# Nanobody design against a DUF5615 domain-containing protein

The target is a DUF5615 domain-containing protein from Planctomycetota. Its site combines a helical surface, which mixes nonpolar side chains with arginines, and the edge of a neighboring strand. Every structure and binding outcome described here is computed rather than measured.

Target sequence: MRLLADAHISRGMVAFLESLNHDVLHAGALEPRLSDSAVLKLAAEQERVVLTADKDFGELVFRQLQPNSGVVLIRLTAASEAERLALFVRAWPAIERSAPGHFVVVADRTVRRTALP

Starting nanobody: QVQLQESGGGLVMTGGSLRLSCAVSGRISSSTYMAWFRQAPGKEREFVSGMLWSVGRGYSADSVKDRFTISRDKTKNTVYLQMNSLKPEDTAVYYCAAQQGGEFEDGEVLLGYDYWGQGTQVTVSS

The predicted pose of the binder on its target:
Amino acid sequence: MRLLADAHISRGMVAFLESLNHDVLHAGALEPRLSDSAVLKLAAEQERVVLTADKDFGELVFRQLQPNSGVVLIRLTAASEAERLALFVRAWPAIERSAPGHFVVVADRTVRRTALP
Amino acid sequence: QVQLQESGGGLVMTGGSLRLSCAVSGRISSSTYMAWFRQAPGKEREFVSGMLWSVGRGYSADSVKDRFTISRDKTKNTVYLQMNSLKPEDTAVYYCAAQQGGEFEDGEVLLGYDYWGQGTQVTVSS
């Protein structure tokens, strides 16, 4: 799978995805820093699923109808990075089979998917 | 159906090592998630370490991540917890748990541990 992780996605999550041979572009490595709309546009041009913790991507996708290849929104509430990573890993099989063509929300006990407009 | 049986617990001195085993009977899939939990007397059960069955790399809680490593042997259908540099605060009953994963229903799948072992006691003396 091809992904674009926004700047706030942990290096641990990126390393996990790369260990599964996913192609991950990390927005934190880009200059200048991109706005959320620019992130979504770049991801659409490169056919990448956006991985983000920023709920503003819901506005971009569902109200502004910006073109995209899918979004995964992380809403994990665990206090430590290590625990959030463990929960992300646990959720990954469900995320992987849903993320293309969907807006996916990852919560502590659920994965929810909504088809893209 | 899945059954989980832990073994390898016991008494060990501070600084010592133990390896716990969790024998898995029944069906295991690529989406099966295996975890270790522990519960000390008077405390709530806490996450220790976990891994996807299909992936050879695991992840551990901050309190143990430099000392405890989860692994599995697909040939033996067994999950391990290697515990090094043990401390008295590691004294607990250790449980193996499994999540099989579910199907999406109305756009949602629930995450949670479907199966638990009976536990194995680890006691670390000073």

Residues are numbered sequentially along each chain, not by an antibody scheme. At the start, the binder's CDR1 and CDR2 cover the target's helical surface, including Phe16, Leu20, Val89 and Pro93. CDR3 reaches target Arg90 and Arg97 and pairs, backbone to backbone, with the stretch from Arg109 to Arg113. Each round applies one or two swaps to the best design so far.

## Round 1: Y33R and F104Y

The predicted effect of Y33R and F104Y on binding, judged against the starting design, is a large reduction. In CDR1, Tyr33 hydrogen-bonds to the backbone of target Ala86 and lies against Val89 and Arg90. In CDR3, Phe104 nestles among target Ala94, Ser98, Val111 and Arg113. The variant has no reliable placement and is dropped. Charge repulsion from Arg90 or a poorly accommodated tyrosine hydroxyl could be responsible.

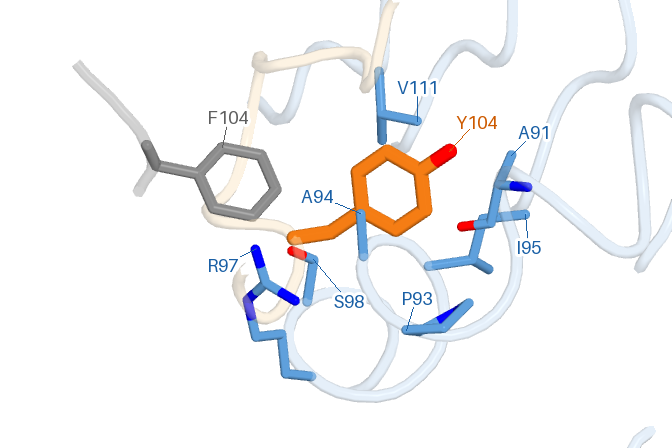
F104Y near target Ala94, Ser98 and Val111, with the old side chain gray, the new one orange and target residues blue. Only one of the repeated predictions is pictured each time, with dashes for its possible hydrogen bonds; a bond that most other predictions lack is treated as absent in the text.

## Round 2: L52W and V55A

As a result of L52W and V55A, both in CDR2, predicted affinity decreases sharply. Leu52 sits against target Phe16, Val89 and Pro93, while Val55 meets Leu20. Tryptophan may crowd this nonpolar patch, and alanine may fall short of it. No convincing complex forms to distinguish these explanations, and neither swap is kept.

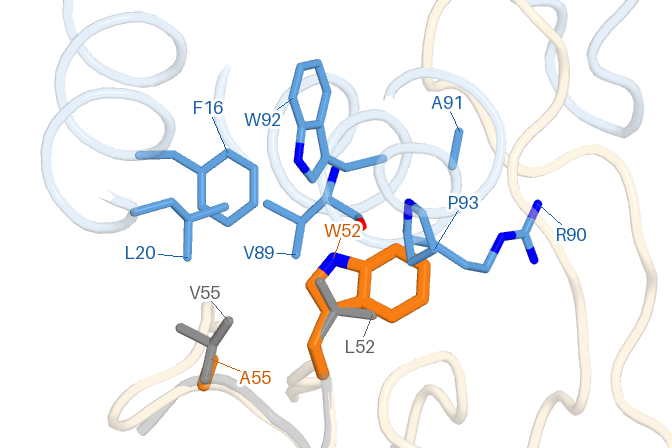
L52W and V55A near target Phe16, Leu20, Val89 and Pro93.

## Round 3: F104Y and G107D

With the starting design as the baseline, F104Y and G107D greatly lower predicted affinity. Binder Gly107 makes a backbone-to-backbone hydrogen bond with target Arg113, which Phe104 also touches. The variant's position on the target is uncertain, and it is discarded. F104Y now appears in two losing pairs, which makes it a suspect without isolating it.

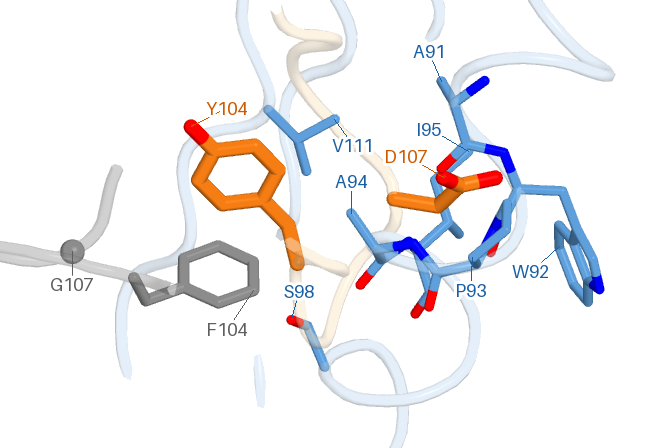
F104Y and G107D with target Ala94, Ser98 and Val111.

## Round 4: L52M and G107T

With L52M and G107T in place, modelled binding falls far below the starting level. Methionine puts a flexible chain where Leu52 meets target Phe16, Val89 and Pro93. Threonine adds a branched side chain where Gly107 pairs with target Arg113. Either could disturb the fit, but no dependable structure emerges, and both are dropped.

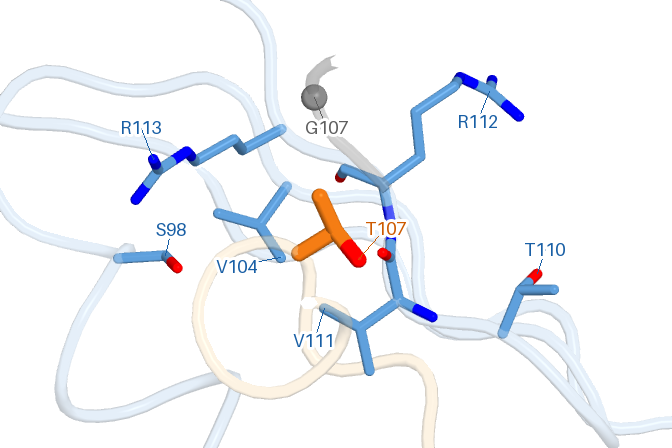
G107T beside target Val111, Arg112 and Arg113.

## Round 5: L52Y and Y59F

The predicted interaction between the target and the L52Y and Y59F variant suffers badly. Binder Tyr59 rests on target Phe16, Leu85 and Val89, sharing a patch with Leu52. The swaps remove a hydroxyl at position 59 and add a bulky ring at 52, which may be hard to accommodate. The variant docks unreliably, so the starting design stays.

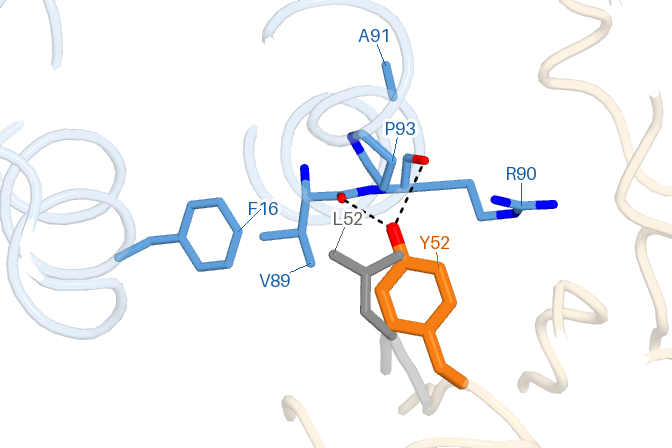
L52Y near target Phe16, Val89 and Pro93.

## Round 6: Q99L

Swap in Q99L and the nanobody ends up a much weaker binder in the prediction. Gln99, in CDR3, lies against target Arg90. Leucine is similar in size but cannot form side-chain hydrogen bonds. The variant finds no clear binding position and is set aside; the original contact does not explain so large a loss.

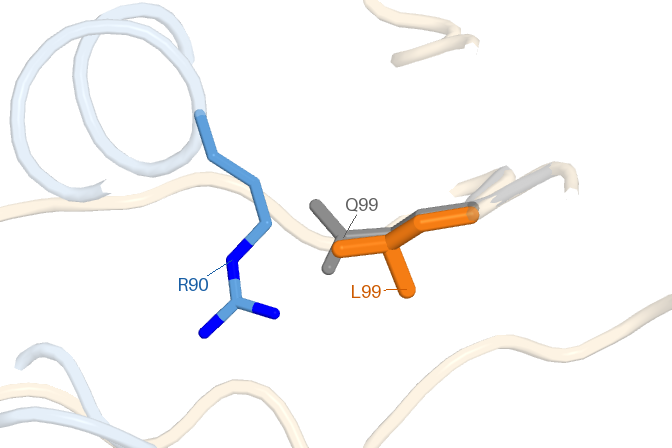
Q99L beside target Arg90.

## Round 7: G112E

The computed effect of G112E on binding, judged against the starting design, is an improvement. Position 112 in CDR3 only grazes target Arg90, both before and after, so direct contacts do not explain the gain. A negative charge may suit this arginine-rich surface, or replacing glycine may steady the loop. The variant becomes the best design so far.

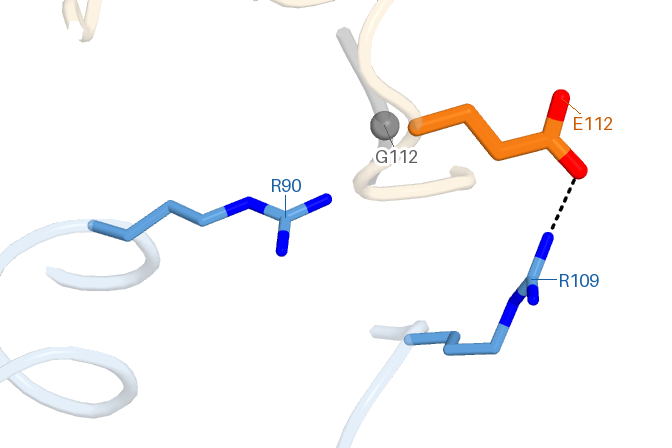
G112E near target Arg90 and Arg109.

## Round 8: L52W and G107Q

As a result of L52W and G107Q, expected affinity decreases steeply from that of the best design so far. Tryptophan again replaces the leucine facing target Phe16, Val89 and Pro93, while glutamine replaces the glycine paired with Arg113. The variant cannot be placed with confidence and is dropped. Crowding at position 52 is plausible, though the second swap obscures the cause.

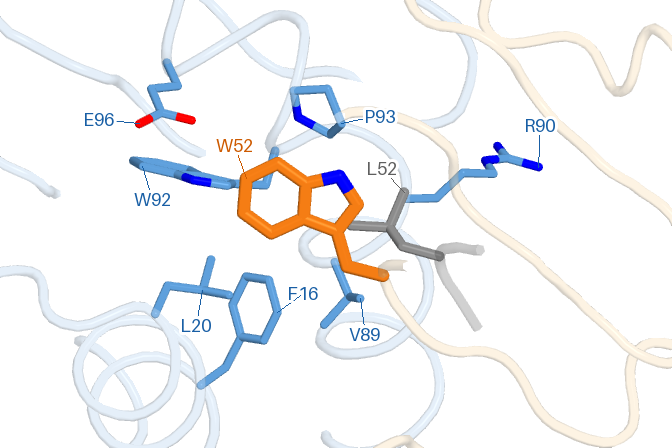
L52W near target Phe16, Val89, Trp92 and Pro93.

## Round 9: Y33H and Y113R

With the best design so far as the baseline, Y33H and Y113R lower predicted affinity. Binder His33 keeps the tyrosine's contacts with target Val89 and Arg90. At binder position 113, in CDR3, arginine also touches Arg90 as the tyrosine does, but brings two positive charges close together. Repulsion is a likely contributor, although the smaller ring at 33 may also matter. Neither swap is retained.

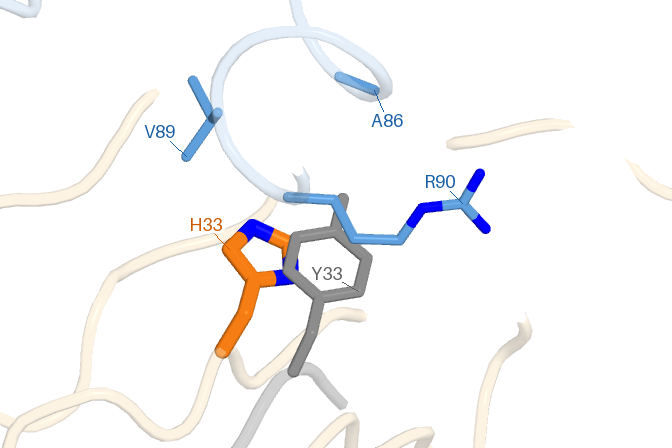
Y33H beside target Ala86, Val89 and Arg90.

## Round 10: E108D and Y113N

With E108D and Y113N in place, predicted binding falls heavily. Binder Glu108 lies along target Thr110, and aspartate keeps its charge with less reach. Asparagine removes the ring that binder Tyr113 sets against target Arg90. Shortening either side chain could cost surface contact, but the variant yields no trustworthy complex and is discarded.

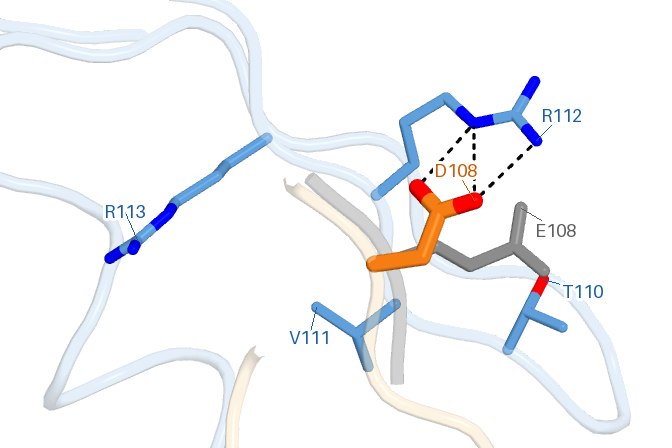
E108D near target Thr110, Arg112 and Arg113.

## Round 11: G102P and E105N

The modelled interaction between the target and the G102P and E105N variant benefits. In CDR3, Pro102 keeps the glycine's backbone hydrogen bond to target Arg97 and adds contact with Pro93 and Ala94. Position 105 has no lasting contact in either form. Elsewhere, binder Phe104 loses touch with target Arg97, and binder Val109 no longer nestles against Val111. Added nonpolar coverage may outweigh these losses, though neither swap is isolated. Both carry forward.

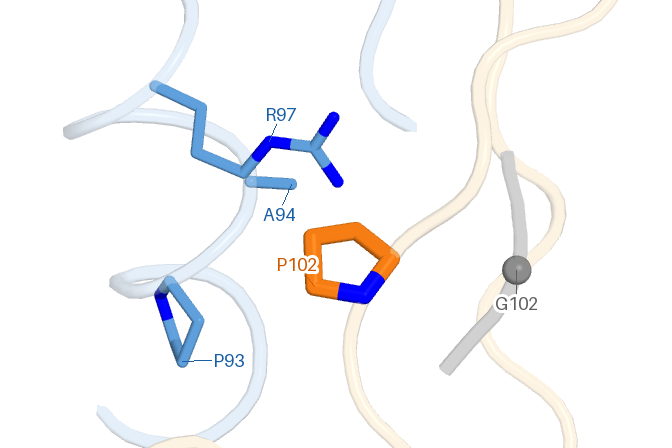
G102P beside target Pro93, Ala94 and Arg97.

## Round 12: Y113D

Swap in Y113D and the nanobody is predicted to end up a far weaker binder than the best design so far. Aspartate might seem a natural partner for target Arg90, yet the variant has no settled position and is dropped. Positive, neutral and negative replacements for binder Tyr113 all appear in losing designs, suggesting that its broad ring matters more than charge.

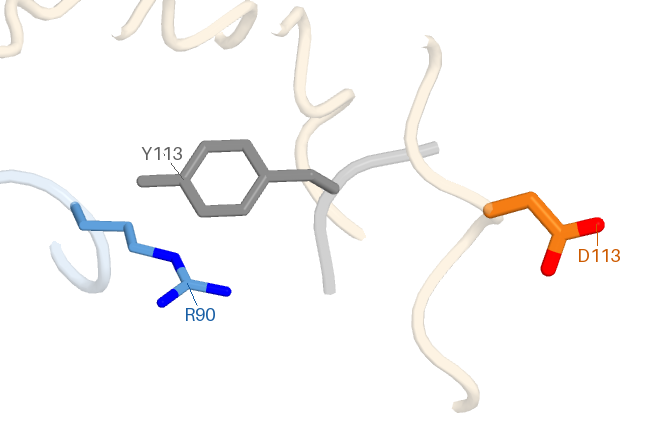
Y113D beside target Arg90.

## Round 13: L52F

The predicted effect of L52F on binding, judged against the best design so far, is a large reduction. Binder Leu52 contacts target Val89 and Pro93 at this stage, whereas the phenylalanine variant docks unreliably and is not kept. This lone swap implicates position 52 directly. Together with the tryptophan, tyrosine and methionine results, it suggests that the patch needs leucine's compact, branched shape.

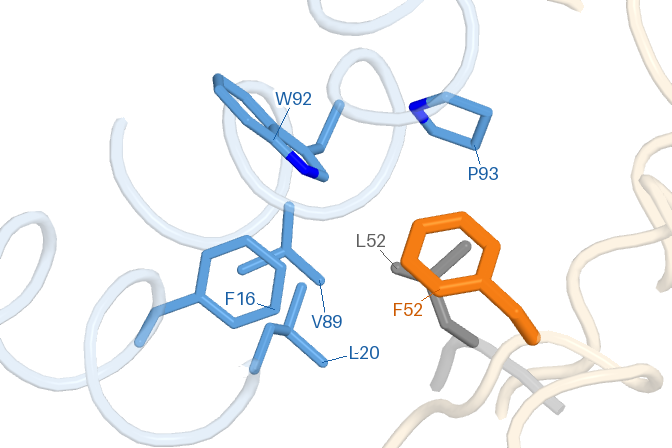
L52F near target Phe16, Val89 and Pro93.

## Round 14: P102F and G107D

As a result of P102F and G107D, computed affinity increases, and both carry forward. Binder Phe102 still covers target Pro93 and Ala94, and lies against Arg97 in place of the earlier backbone hydrogen bond. Asp107 keeps the backbone pairing with target Arg113 and adds side-chain contact and a salt bridge. Binder Phe104 loses contact with Ala94 and Ser98.

Either swap could supply the gain. Since G107D is tolerated here, the loss in round 3 probably reflects F104Y or the different surrounding sequence.

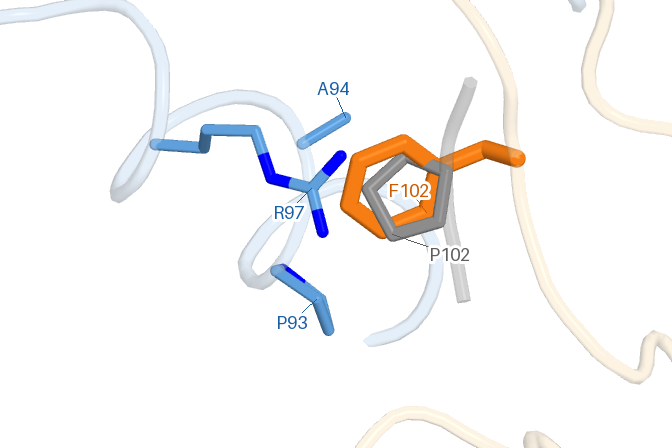
P102F beside target Pro93, Ala94 and Arg97.

## Round 15: Q99L and L110R

With the best design so far as the baseline, Q99L and L110R raise predicted affinity, and both are kept. Binder Gln99 hydrogen-bonds to target Arg90 at this stage, and leucine trades that bond for close side-chain contact. Binder Arg110, like the leucine it replaces, only brushes target Arg109 and Thr110. Elsewhere, binder Ser31 gains a hydrogen bond to Arg97, and Phe104 regains Ala94 and Ser98.

The benefit may come from the loops settling differently. Q99L alone loses heavily in round 6, so its effect seems to depend on L110R or the intervening swaps.

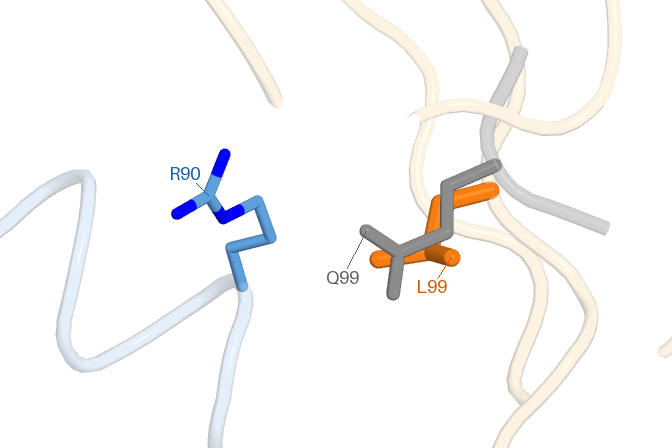
Q99L next to target Arg90.

## Round 16: F102P

With F102P in place, modelled binding falls relative to the best design so far. Proline touches target Pro93 and Ala94 and restores the backbone hydrogen bond to Arg97. However, the ring's contact with Arg97 disappears, as does the hydrogen bond from binder Ser31 to that arginine. This single swap favors phenylalanine, perhaps because its flat ring helps position Arg97. Phe102 stays.

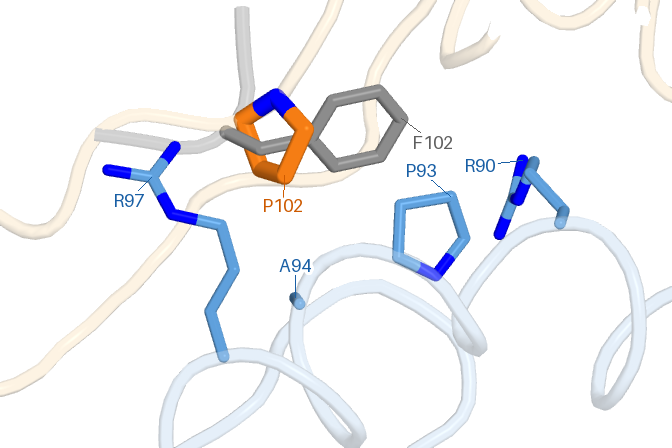
F102P near target Arg90, Pro93, Ala94 and Arg97.

## Round 17: G58S

The predicted interaction between the target and the G58S variant is essentially unaffected. Neither glycine nor serine at this CDR2 position makes a persistent contact with the target, consistent with the neutral result. The best design so far keeps Gly58.

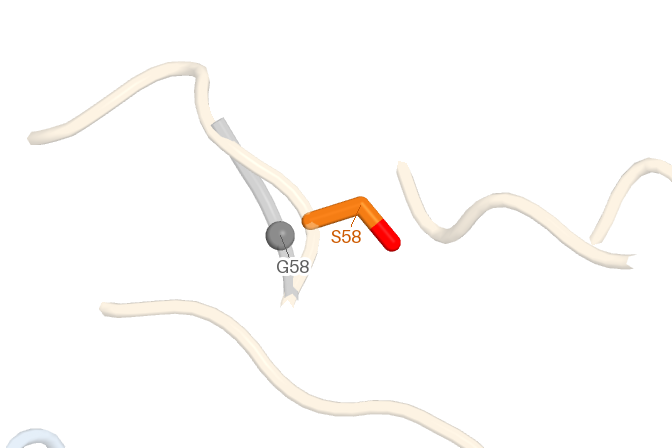
G58S, with no target residue close enough to be drawn.

## The resulting design

The best design overall comes from round 15 and carries Q99L, G102F, E105N, G107D, L110R and G112E, all in CDR3. It is predicted to bind far better than the starting nanobody, with a confidently modelled interface.

Final sequence: QVQLQESGGGLVMTGGSLRLSCAVSGRISSSTYMAWFRQAPGKEREFVSGMLWSVGRGYSADSVKDRFTISRDKTKNTVYLQMNSLKPEDTAVYYCAALQGFEFNDDEVRLEYDYWGQGTQVTVSS

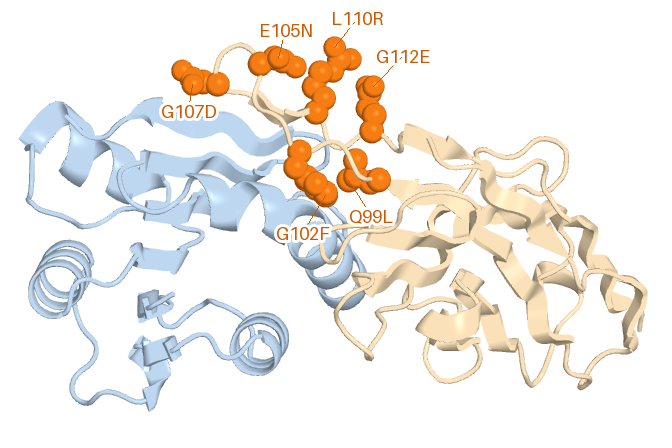
The final complex, with the target pale blue, the binder pale orange and side chains that differ from the start shown as orange spheres.

## What the target wants from a binder

On the helical surface, the predictions favor closely fitted nonpolar side chains: binder Leu52, Val55 and Tyr59 over the patch formed by target Phe16, Leu20, Leu85, Val89 and Pro93. Around target Arg90, they favor the rings of binder Tyr33 and Tyr113, joined by Leu99 in the final sequence context. Binder Phe102 covers target Pro93, Ala94 and Arg97, while Phe104 spans the helix and strand.

Along the strand, the favored design pairs the backbones of binder Asp107, Val109 and Leu111 with target Arg113, Val111 and Arg109, respectively. Acidic side chains complement it, with Asp107 forming a salt bridge to Arg113 and Glu108 another to Arg112. Binder Glu112 also helps in the predictions, despite making little contact.

The predictions argue against aromatic rings at binder position 52 and against replacing Tyr113, even with an acid. With less certainty, because the swaps come in pairs, they also disfavor positive charge facing target Arg90 and an added hydroxyl on binder Phe104.